Reading a nanobody interface on a Curtobacterium DUF1653 protein

The surface this nanobody covers on its target, a DUF1653 domain-containing protein from Curtobacterium, is built mostly from beta strands. They display valines and other nonpolar side chains alongside a histidine and an arginine, while a loop and a helix add acidic residues. All structures and binding effects described here are computed, not measured in a laboratory.

The target sequence is: MSSDVTPGRYRHFKGGEYEVVLVAKDVETEEPVVVYQALYGERGHWVRSLADFTAHVSRDGYDGPRFTRLD

The starting nanobody is: QWQLVESGGGLVQAGGSLRLSCTASGFTFRILLMGWYRQTAGNEREWVAFIVRGGEIAYADSVKGRFTISRDNAKNTVYLQMNSLKPEDTAVYYCAAWPSTQSVGLHWGQGTPVTVSS

Here is the predicted structure of the unmutated complex.
């Protein structure tokens, strides 16, 4: 699975758009994490593991990455 | 329960400096992500800076080179050193914390007002 996640704009497979602000390593778990902001609604920030951010999704007629780089 | 307590705000002349701090209590582990937001009157809160417990940092463009975020993991305390302050930095500054990945319920402090006079 590619780990090309860098700051920039992404689209979630359900259509929401997000800005990745920071990709960092959690030194306590060795797990990479992604901090990102919704570009809709209240524009809140979220934290997710890199593995979960880059996960493959296969459901309901969609088969592809959870988030897709836009820019 | 979890509490975030900000301090260090006040009135300062343009070009001056302030140091904000925020301590999170009620956790038994080092918080994954801490950060600062600010809110001007009539506007939505905007992010200022984030720091991960391993030291990785992000700044909003408007504060890069002027503000420095740091943290003391043992105390779950985050700091914001604000230098070269401008009147447009006037806002209520809020501390925020995300205890772990996919955290639900962003935790906010009560805010600490900062006024920068020209």
């Amino acid at each position: 699975m590619s780990s090309d996640v860098t700051p920039g704009r992404y689209r979630h497979f359900k259509g929401g758009e997000y800005e990745v602000v920071l990709v960092a390593k959690d030194v306590e778990t060795e797990e990479p994490v992604v901090v990102y902001q919704a570009l809709y609604g209240e524009r809140g920030h979220w934290v997710r593991s890199l593995a979960d951010f880059t996960a493959h999704v296969s459901r309901d007629g969609y088969d592809g990455p959870r988030f897709t780089r836009l820019d | 329960q979890w509490q975030l307590v900000e301090s260090g705000g006040g009135l300062v002349q343009a070009g001056g400096s302030l140091r904000l701090s925020c301590t999170a209590s009620g956790f038994t582990f080092r918080i994954l992500l801490m950060g600062w937001y600010r809110q001007t009157a009539g506007n939505e809160r905007e992010w200022v800076a984030f720091i991960v417990r391993g030291g990785e940092i992000a700044y909003a463009d408007s504060v890069k080179g002027r503000f420095t975020i740091s943290r003391d993991n043992a105390k779950n305390t985050v700091y914001l050193q604000m230098n070269s302050l401008k009147p447009e930095d006037t806002a209520v500054y809020y501390c925020a914390a995300w205890p772990s990945t996919q955290s639900v319920g962003l935790h906010w402090g009560q805010g600490t007002p900062v006024t920068v006079s020209s």

Residues are numbered sequentially along each chain, without an antibody numbering scheme. CDR1, CDR2 and CDR3 are the nanobody's binding loops, and each variant is made from the best design so far.

In the starting binder, Arg30 of CDR1 forms a salt bridge with target Glu28, and Glu56 of CDR2 rests against target Ala24. Following Arg30Gln/Glu56Gly, how does the binder compare with the start? It is predicted to bind better, and both changes are kept. The new residues only graze the target, but binder Leu32 gains contact with target Val33 and Val47, and binder Val52 with target Val33. Shedding two long, charged side chains may let the loops settle onto this nonpolar patch.

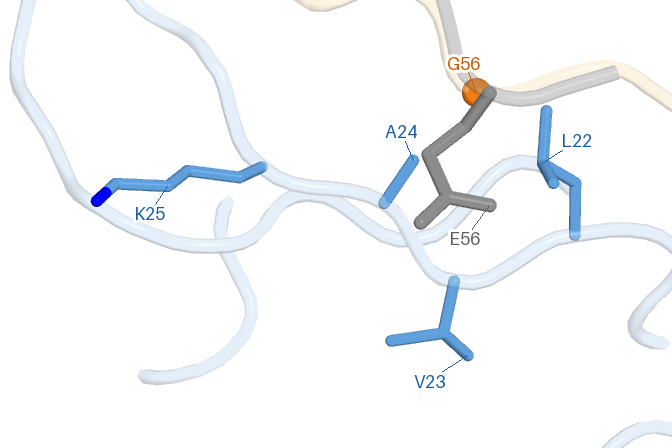
Glu56Gly is shown with the old side chain in gray, the new residue in orange, and target Leu22, Val23, Ala24 and Lys25 in blue. Dashes in these pictures mark polar contacts in a single prediction; the text follows the consensus of the predictions, so the two can differ.

In CDR3, Thr101 lies against target Arg48, while Gln102 makes a backbone-to-backbone hydrogen bond with target Val47 and another hydrogen bond to target Asp52. Which direction does binding move with Thr101Phe/Gln102Trp? Downward, in the prediction, so neither change is kept. The phenylalanine touches target Val33, Val47, Arg48 and Ser49, and the tryptophan meets target Arg48 and Asp52, but both hydrogen bonds disappear. The added bulk apparently fails to make up for them.

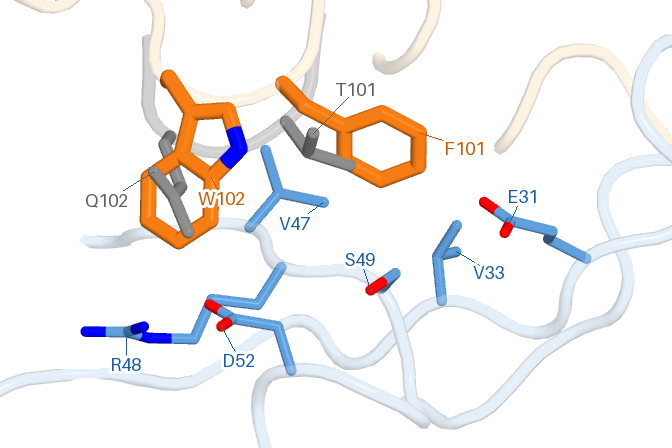
Thr101Phe/Gln102Trp is shown with target Val33, Val47, Arg48, Ser49 and Asp52.

Also in CDR3, Ser100 only brushes target Val47, and Gly105 has no lasting contact. Suppose Ser100Arg/Gly105Pro were present: would this be a poorer binder? No, it is predicted to be a far better one, and both changes carry forward. Pro105 now lies against target Trp46, which binder Val104 leaves, while Arg100 still only brushes target Val47. Proline may suit the aromatic ring and stiffen the loop, and arginine may complement the target's negative charge, but their shares cannot be separated here.

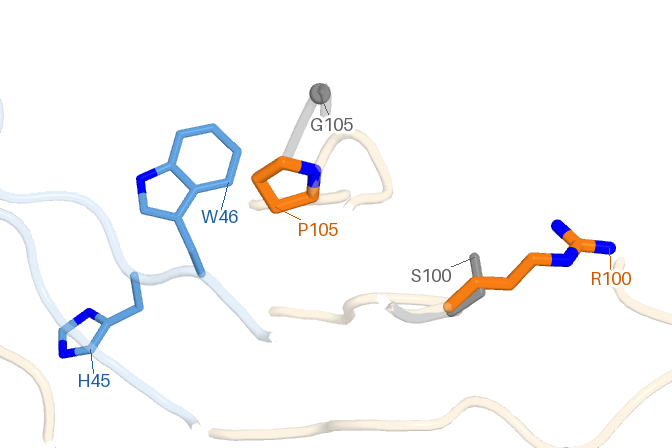
Ser100Arg/Gly105Pro is shown near target His45 and Trp46, with the old binder laid onto the new pose.

Binder Arg53, in CDR2, forms a salt bridge with target Asp26 and leans on target Glu28, while binder Ser103 skims target Trp46. What is the verdict on Arg53Lys/Ser103Tyr? Unfavourable, with much weaker predicted binding. The lysine pairs with target Glu28, leaving Asp26 to binder Arg100, and the tyrosine touches target Arg48 and hydrogen-bonds to target Asp52. However, binder Val52 loses target Val33, and binder Trp98 loses its hydrogen bond to the backbone of target His45. The new pairings may come at the expense of the fit along the strands.

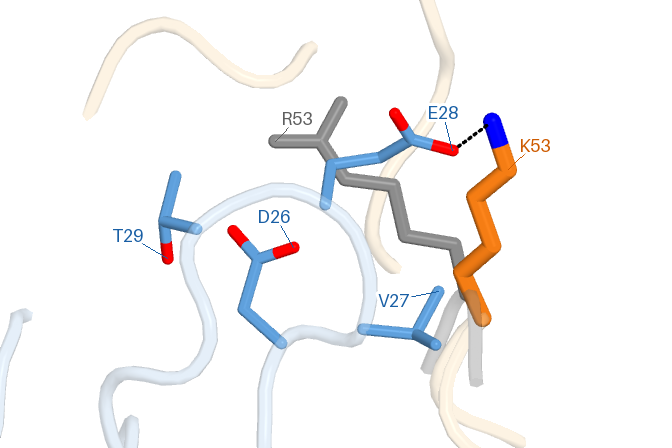
Arg53Lys is shown beside target Asp26, Val27, Glu28 and Thr29.

In CDR2, Phe50 presses against target Val21 and His45, and Gly54 lightly touches target Lys25 and Val27. Following Phe50Asn/Gly54Ala, how does the binder compare with the best design so far? It is expected to bind far worse. No reliable bound arrangement emerges, so new contacts cannot be read. Replacing an aromatic ring with a small polar group plausibly removes important packing, though losing glycine's flexibility could also matter.

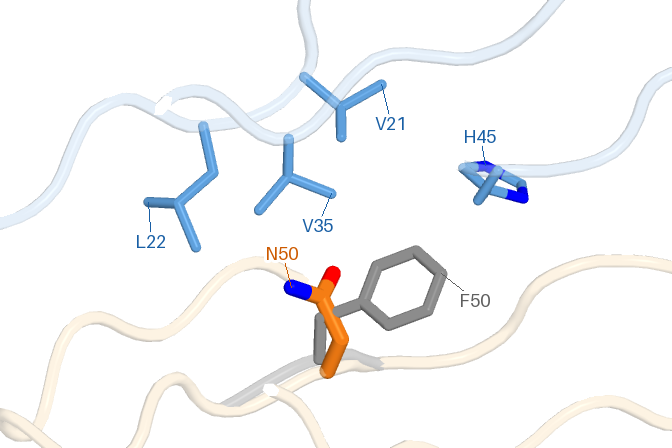
Phe50Asn is shown with target Val21, Leu22, Val35 and His45, with the variant laid onto the earlier design's pose.

Binder Val52 sits against target Ala24 and Val33, and binder Thr101 against target Arg48. Which way does binding move with Val52Ala/Thr101Ser? Sharply downward, as computed. The alanine hardly reaches target Ala24, and the serine holds no steady contact. Although binder Arg53 picks up target Val27, binder Leu32 loses target Val47 and binder Trp98 loses its hydrogen bond to target His45. The shorter side chains probably leave the interface underfilled.

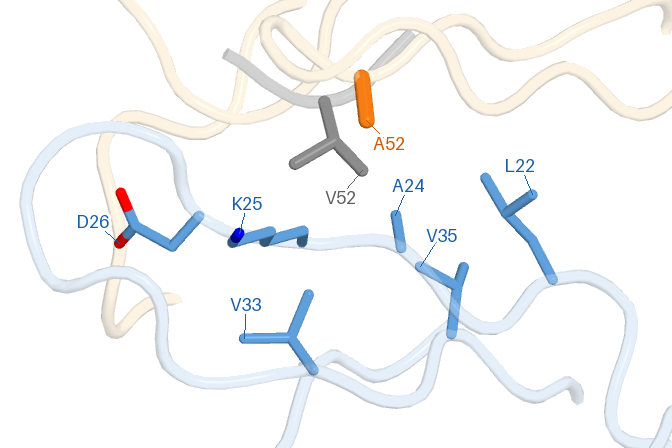
Val52Ala is shown among target residues including Ala24, Val33 and Val35.

Binder Gly56 just grazes target Leu22 and Ala24, and binder Thr101 still rests on target Arg48. Would Gly56Glu/Thr101Ser make a poorer binder? Yes, a much poorer one in the prediction. The glutamate touches target Ala24 and hydrogen-bonds to the backbone of target Lys25, and this time the serine keeps the Arg48 contact. Yet binder Val52 loses target Val33, a contact also absent in the starting design with its Glu56. Glutamate may hold CDR2 slightly off that patch, although the serine could share the blame.

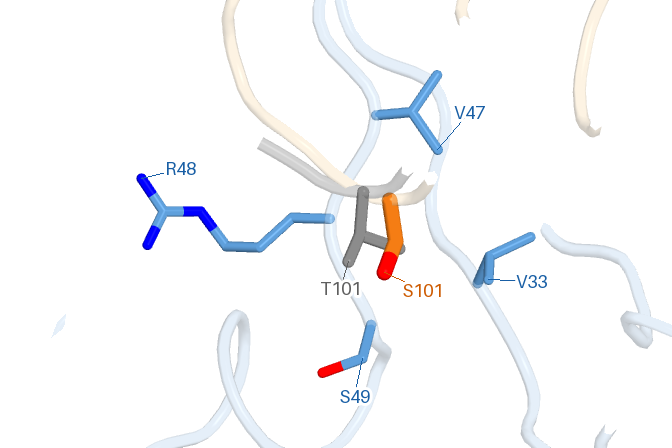
Thr101Ser is shown with target Val33, Val47, Arg48 and Ser49.

Binder Phe50 covers target Val21 and His45, and Ala58, also in CDR2, touches target Leu22. What is the verdict on Phe50Ser/Ala58Lys? Strongly unfavourable for predicted binding. The variant cannot be placed on the target with confidence. Loss of the ring is again a likely cause, and a long, charged lysine may also fit badly beside the target's leucine.

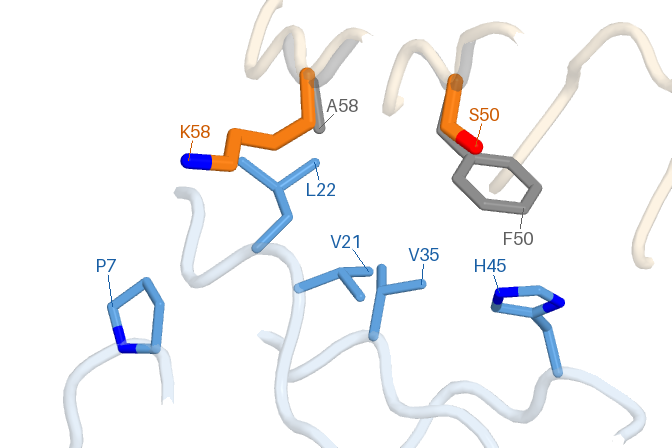
Phe50Ser/Ala58Lys is shown on the earlier design's pose, near target Val21, Leu22, Val35 and His45.

Binder Arg100 has only a glancing contact with target Val47, while binder Gln102 pairs with that valine's backbone and now lies against target Arg48. Following Arg100Ser/Gln102Glu, how does the binder compare? It is predicted to bind comparably, and the best design so far stays in place. The serine skims target Val47, and the glutamate has no stable contact. The contacts do not explain why losing the backbone bond costs so little. The result does hint that Pro105 matters more than Arg100 in their earlier joint gain.

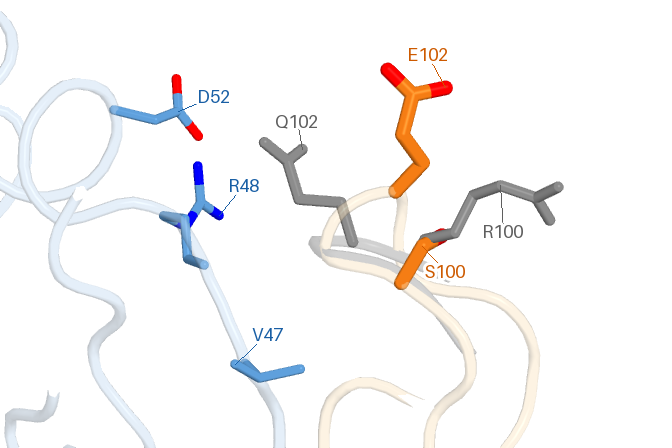
Arg100Ser/Gln102Glu is shown with target Val47, Arg48 and Asp52.

Leu33 of CDR1 nestles against target Val35 and Val47, while Ile57 of CDR2 scarcely meets target Leu22. Which direction does binding take with Leu33Phe/Ile57Arg? Steeply downward, by prediction, with no dependable model of the complex. A rigid ring may be too large for the space by the two valines, though the new charge at binder position 57 cannot be ruled out.

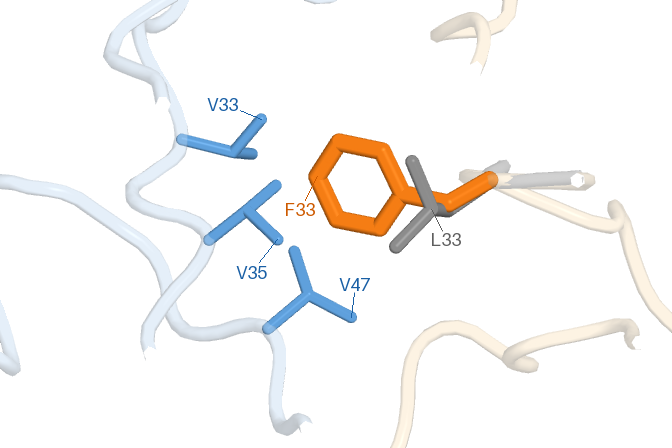
Leu33Phe is shown on the earlier design's pose, with target Val33, Val35 and Val47.

Binder Gln30 grazes target Glu28, and binder Val52 fits against target Ala24 and Val33. Suppose Gln30Asn/Val52Trp were present: would binding suffer? Yes, it is expected to suffer greatly. The asparagine makes no steady contact. The tryptophan keeps valine's partners and adds target Glu30, and binder Val104 regains target Trp46, but binder Leu32 loses target Asp26, Val33 and Val47. The large ring seems to crowd CDR1 off the surface.

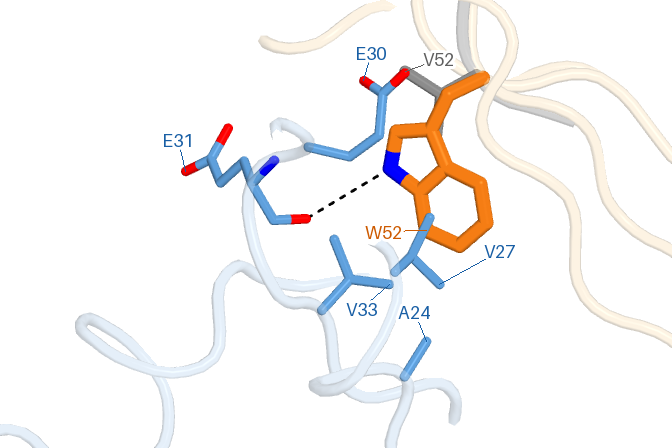
Val52Trp is shown near target Ala24, Glu30 and Val33, with the old binder laid onto the new pose.

Binder Leu32 spans target Asp26, Val33 and Val47, and binder Pro105 rests on target Trp46. What is the verdict on Leu32Met/Pro105Tyr? Unfavourable, with far weaker computed binding. The methionine keeps target Asp26 and Val33 but misses Val47, and the tyrosine finds no lasting partner. Binder Val104 returns to target Trp46, while binder Val52 loses target Ala24. Leucine's branched shape and proline's constrained ring may both be hard to replace.

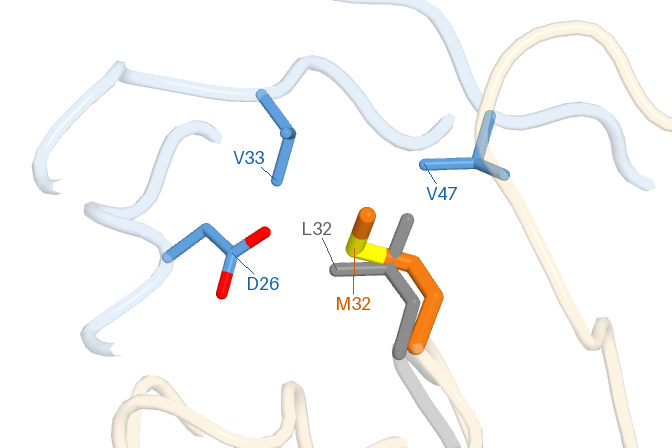
Leu32Met is shown with target Asp26, Val33 and Val47.

Binder Arg53 engages target Asp26 and Glu28, and binder Gln102 engages target Val47 and Arg48. Following Arg53Leu/Gln102Tyr, how does the binder measure up to the best design so far? It is predicted to bind far worse, and its position on the target is uncertain. Leucine cannot form arginine's salt bridge, which is one likely cost, and an aromatic residue at binder position 102 may be another.

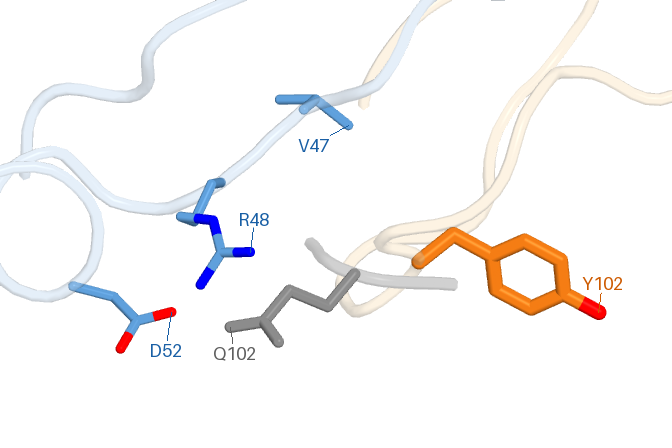
Gln102Tyr is shown on the earlier design's pose, beside target Val47, Arg48 and Asp52.

Binder Gln30 sits at the fringe of target Glu28, while binder Arg53 touches that glutamate and pairs with target Asp26. Where does binding go with Gln30Arg/Arg53Gln? A long way down, in the prediction. Arg30 restores its salt bridge with target Glu28, and Gln53 touches the same residue, but the bridge to target Asp26 is gone. A positive charge at binder position 30 appears to be no substitute for one at 53.

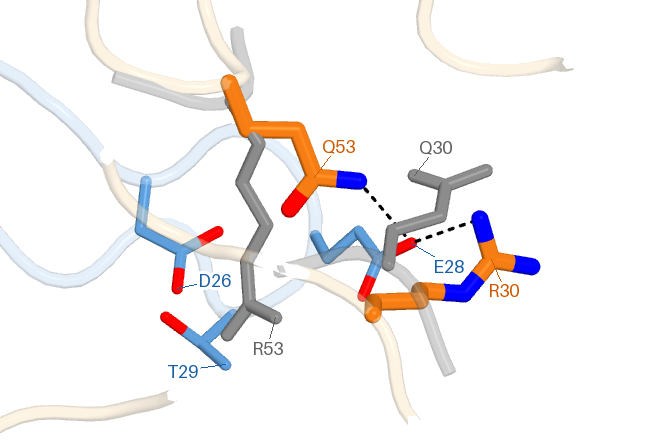
Gln30Arg/Arg53Gln is shown with target Asp26, Glu28 and Thr29.

Binder Gln30 again starts in light contact with target Glu28, and binder Gln102 lies along target Val47 and Arg48. Would Gln30Ser/Gln102Lys give a poorer binder? No, a better one according to the prediction, and both changes are kept. The serine still only grazes target Glu28. The lysine preserves the backbone bond and the Arg48 contact while adding a salt bridge to target Asp52, and binder Arg53 gains one to target Glu28. These new charge pairs probably explain the improvement, though neither change is tested alone.

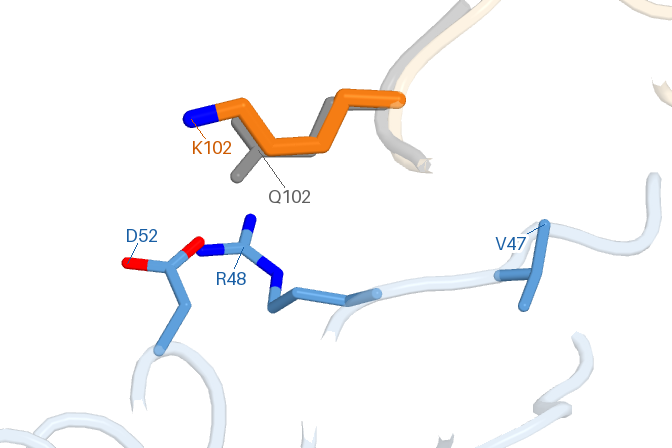
Gln102Lys is shown with target Val47, Arg48 and Asp52.

Binder Arg53 now pairs with target Asp26 and Glu28, and binder Lys102 with target Asp52 and the backbone of target Val47. What is the verdict on Arg53Tyr/Lys102Glu? Unfavourable, with much weaker modelled binding. The tyrosine touches target Val27 and Glu28 and makes a backbone bond with the former, while the glutamate retains only target Arg48. Binder Leu33 loses target Val47, and binder Thr101 loses target Arg48. Gains elsewhere, including a salt bridge from binder Arg100 to target Asp26, apparently cannot offset removing one well-placed positive charge and reversing another.

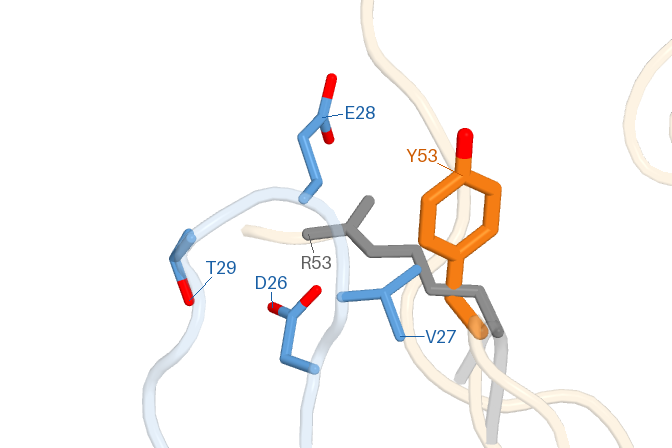
Arg53Tyr is shown beside target Asp26, Val27, Glu28 and Thr29.

The best design overall carries Arg30Ser/Glu56Gly/Ser100Arg/Gln102Lys/Gly105Pro. It is predicted to bind far better than the start, and its interface is modelled with confidence.

Its sequence is: QWQLVESGGGLVQAGGSLRLSCTASGFTFSILLMGWYRQTAGNEREWVAFIVRGGGIAYADSVKGRFTISRDNAKNTVYLQMNSLKPEDTAVYYCAAWPRTKSVPLHWGQGTPVTVSS

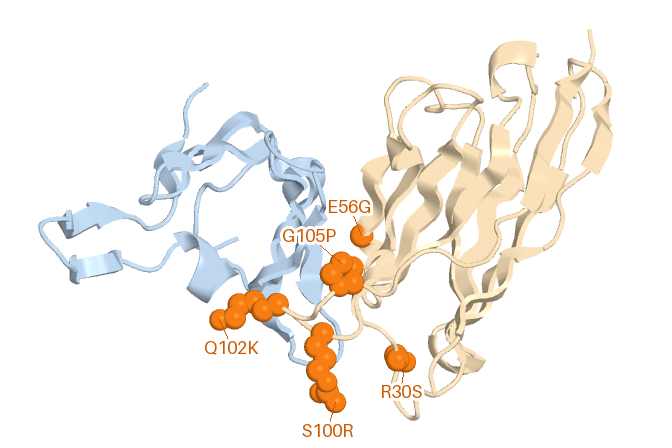
The whole final complex is shown with the target in pale blue, the binder in pale orange, and the side chains that differ from the start as orange spheres.

What does this target want from a binder? Because the changes come in pairs, preferences at single positions remain inferences. Over the strands, the predictions favour closely fitted nonpolar side chains: binder Leu32 and Leu33 on the patch of target Val33, Val35 and Val47, binder Val52 on target Ala24 and Val33, and aromatic binder Phe50 on target Val21 and His45. Compact binder residues Ala58, Thr101 and Pro105 meet target Leu22, Arg48 and Trp46, respectively. Binder Tyr37, Trp47 and Trp98 surround target His45, though no variant tests them.

Around that core, the predictions favour arginine at binder position 53 for target Asp26 and Glu28, lysine at 102 for target Asp52, and small, uncharged residues at 30 and 56. They argue against shrinking binder residues 50 or 52, placing bulky rings at 33, 52, 102 or 105, and giving up Arg53. An added contact is seldom favoured when it disturbs the packing on the target's valines.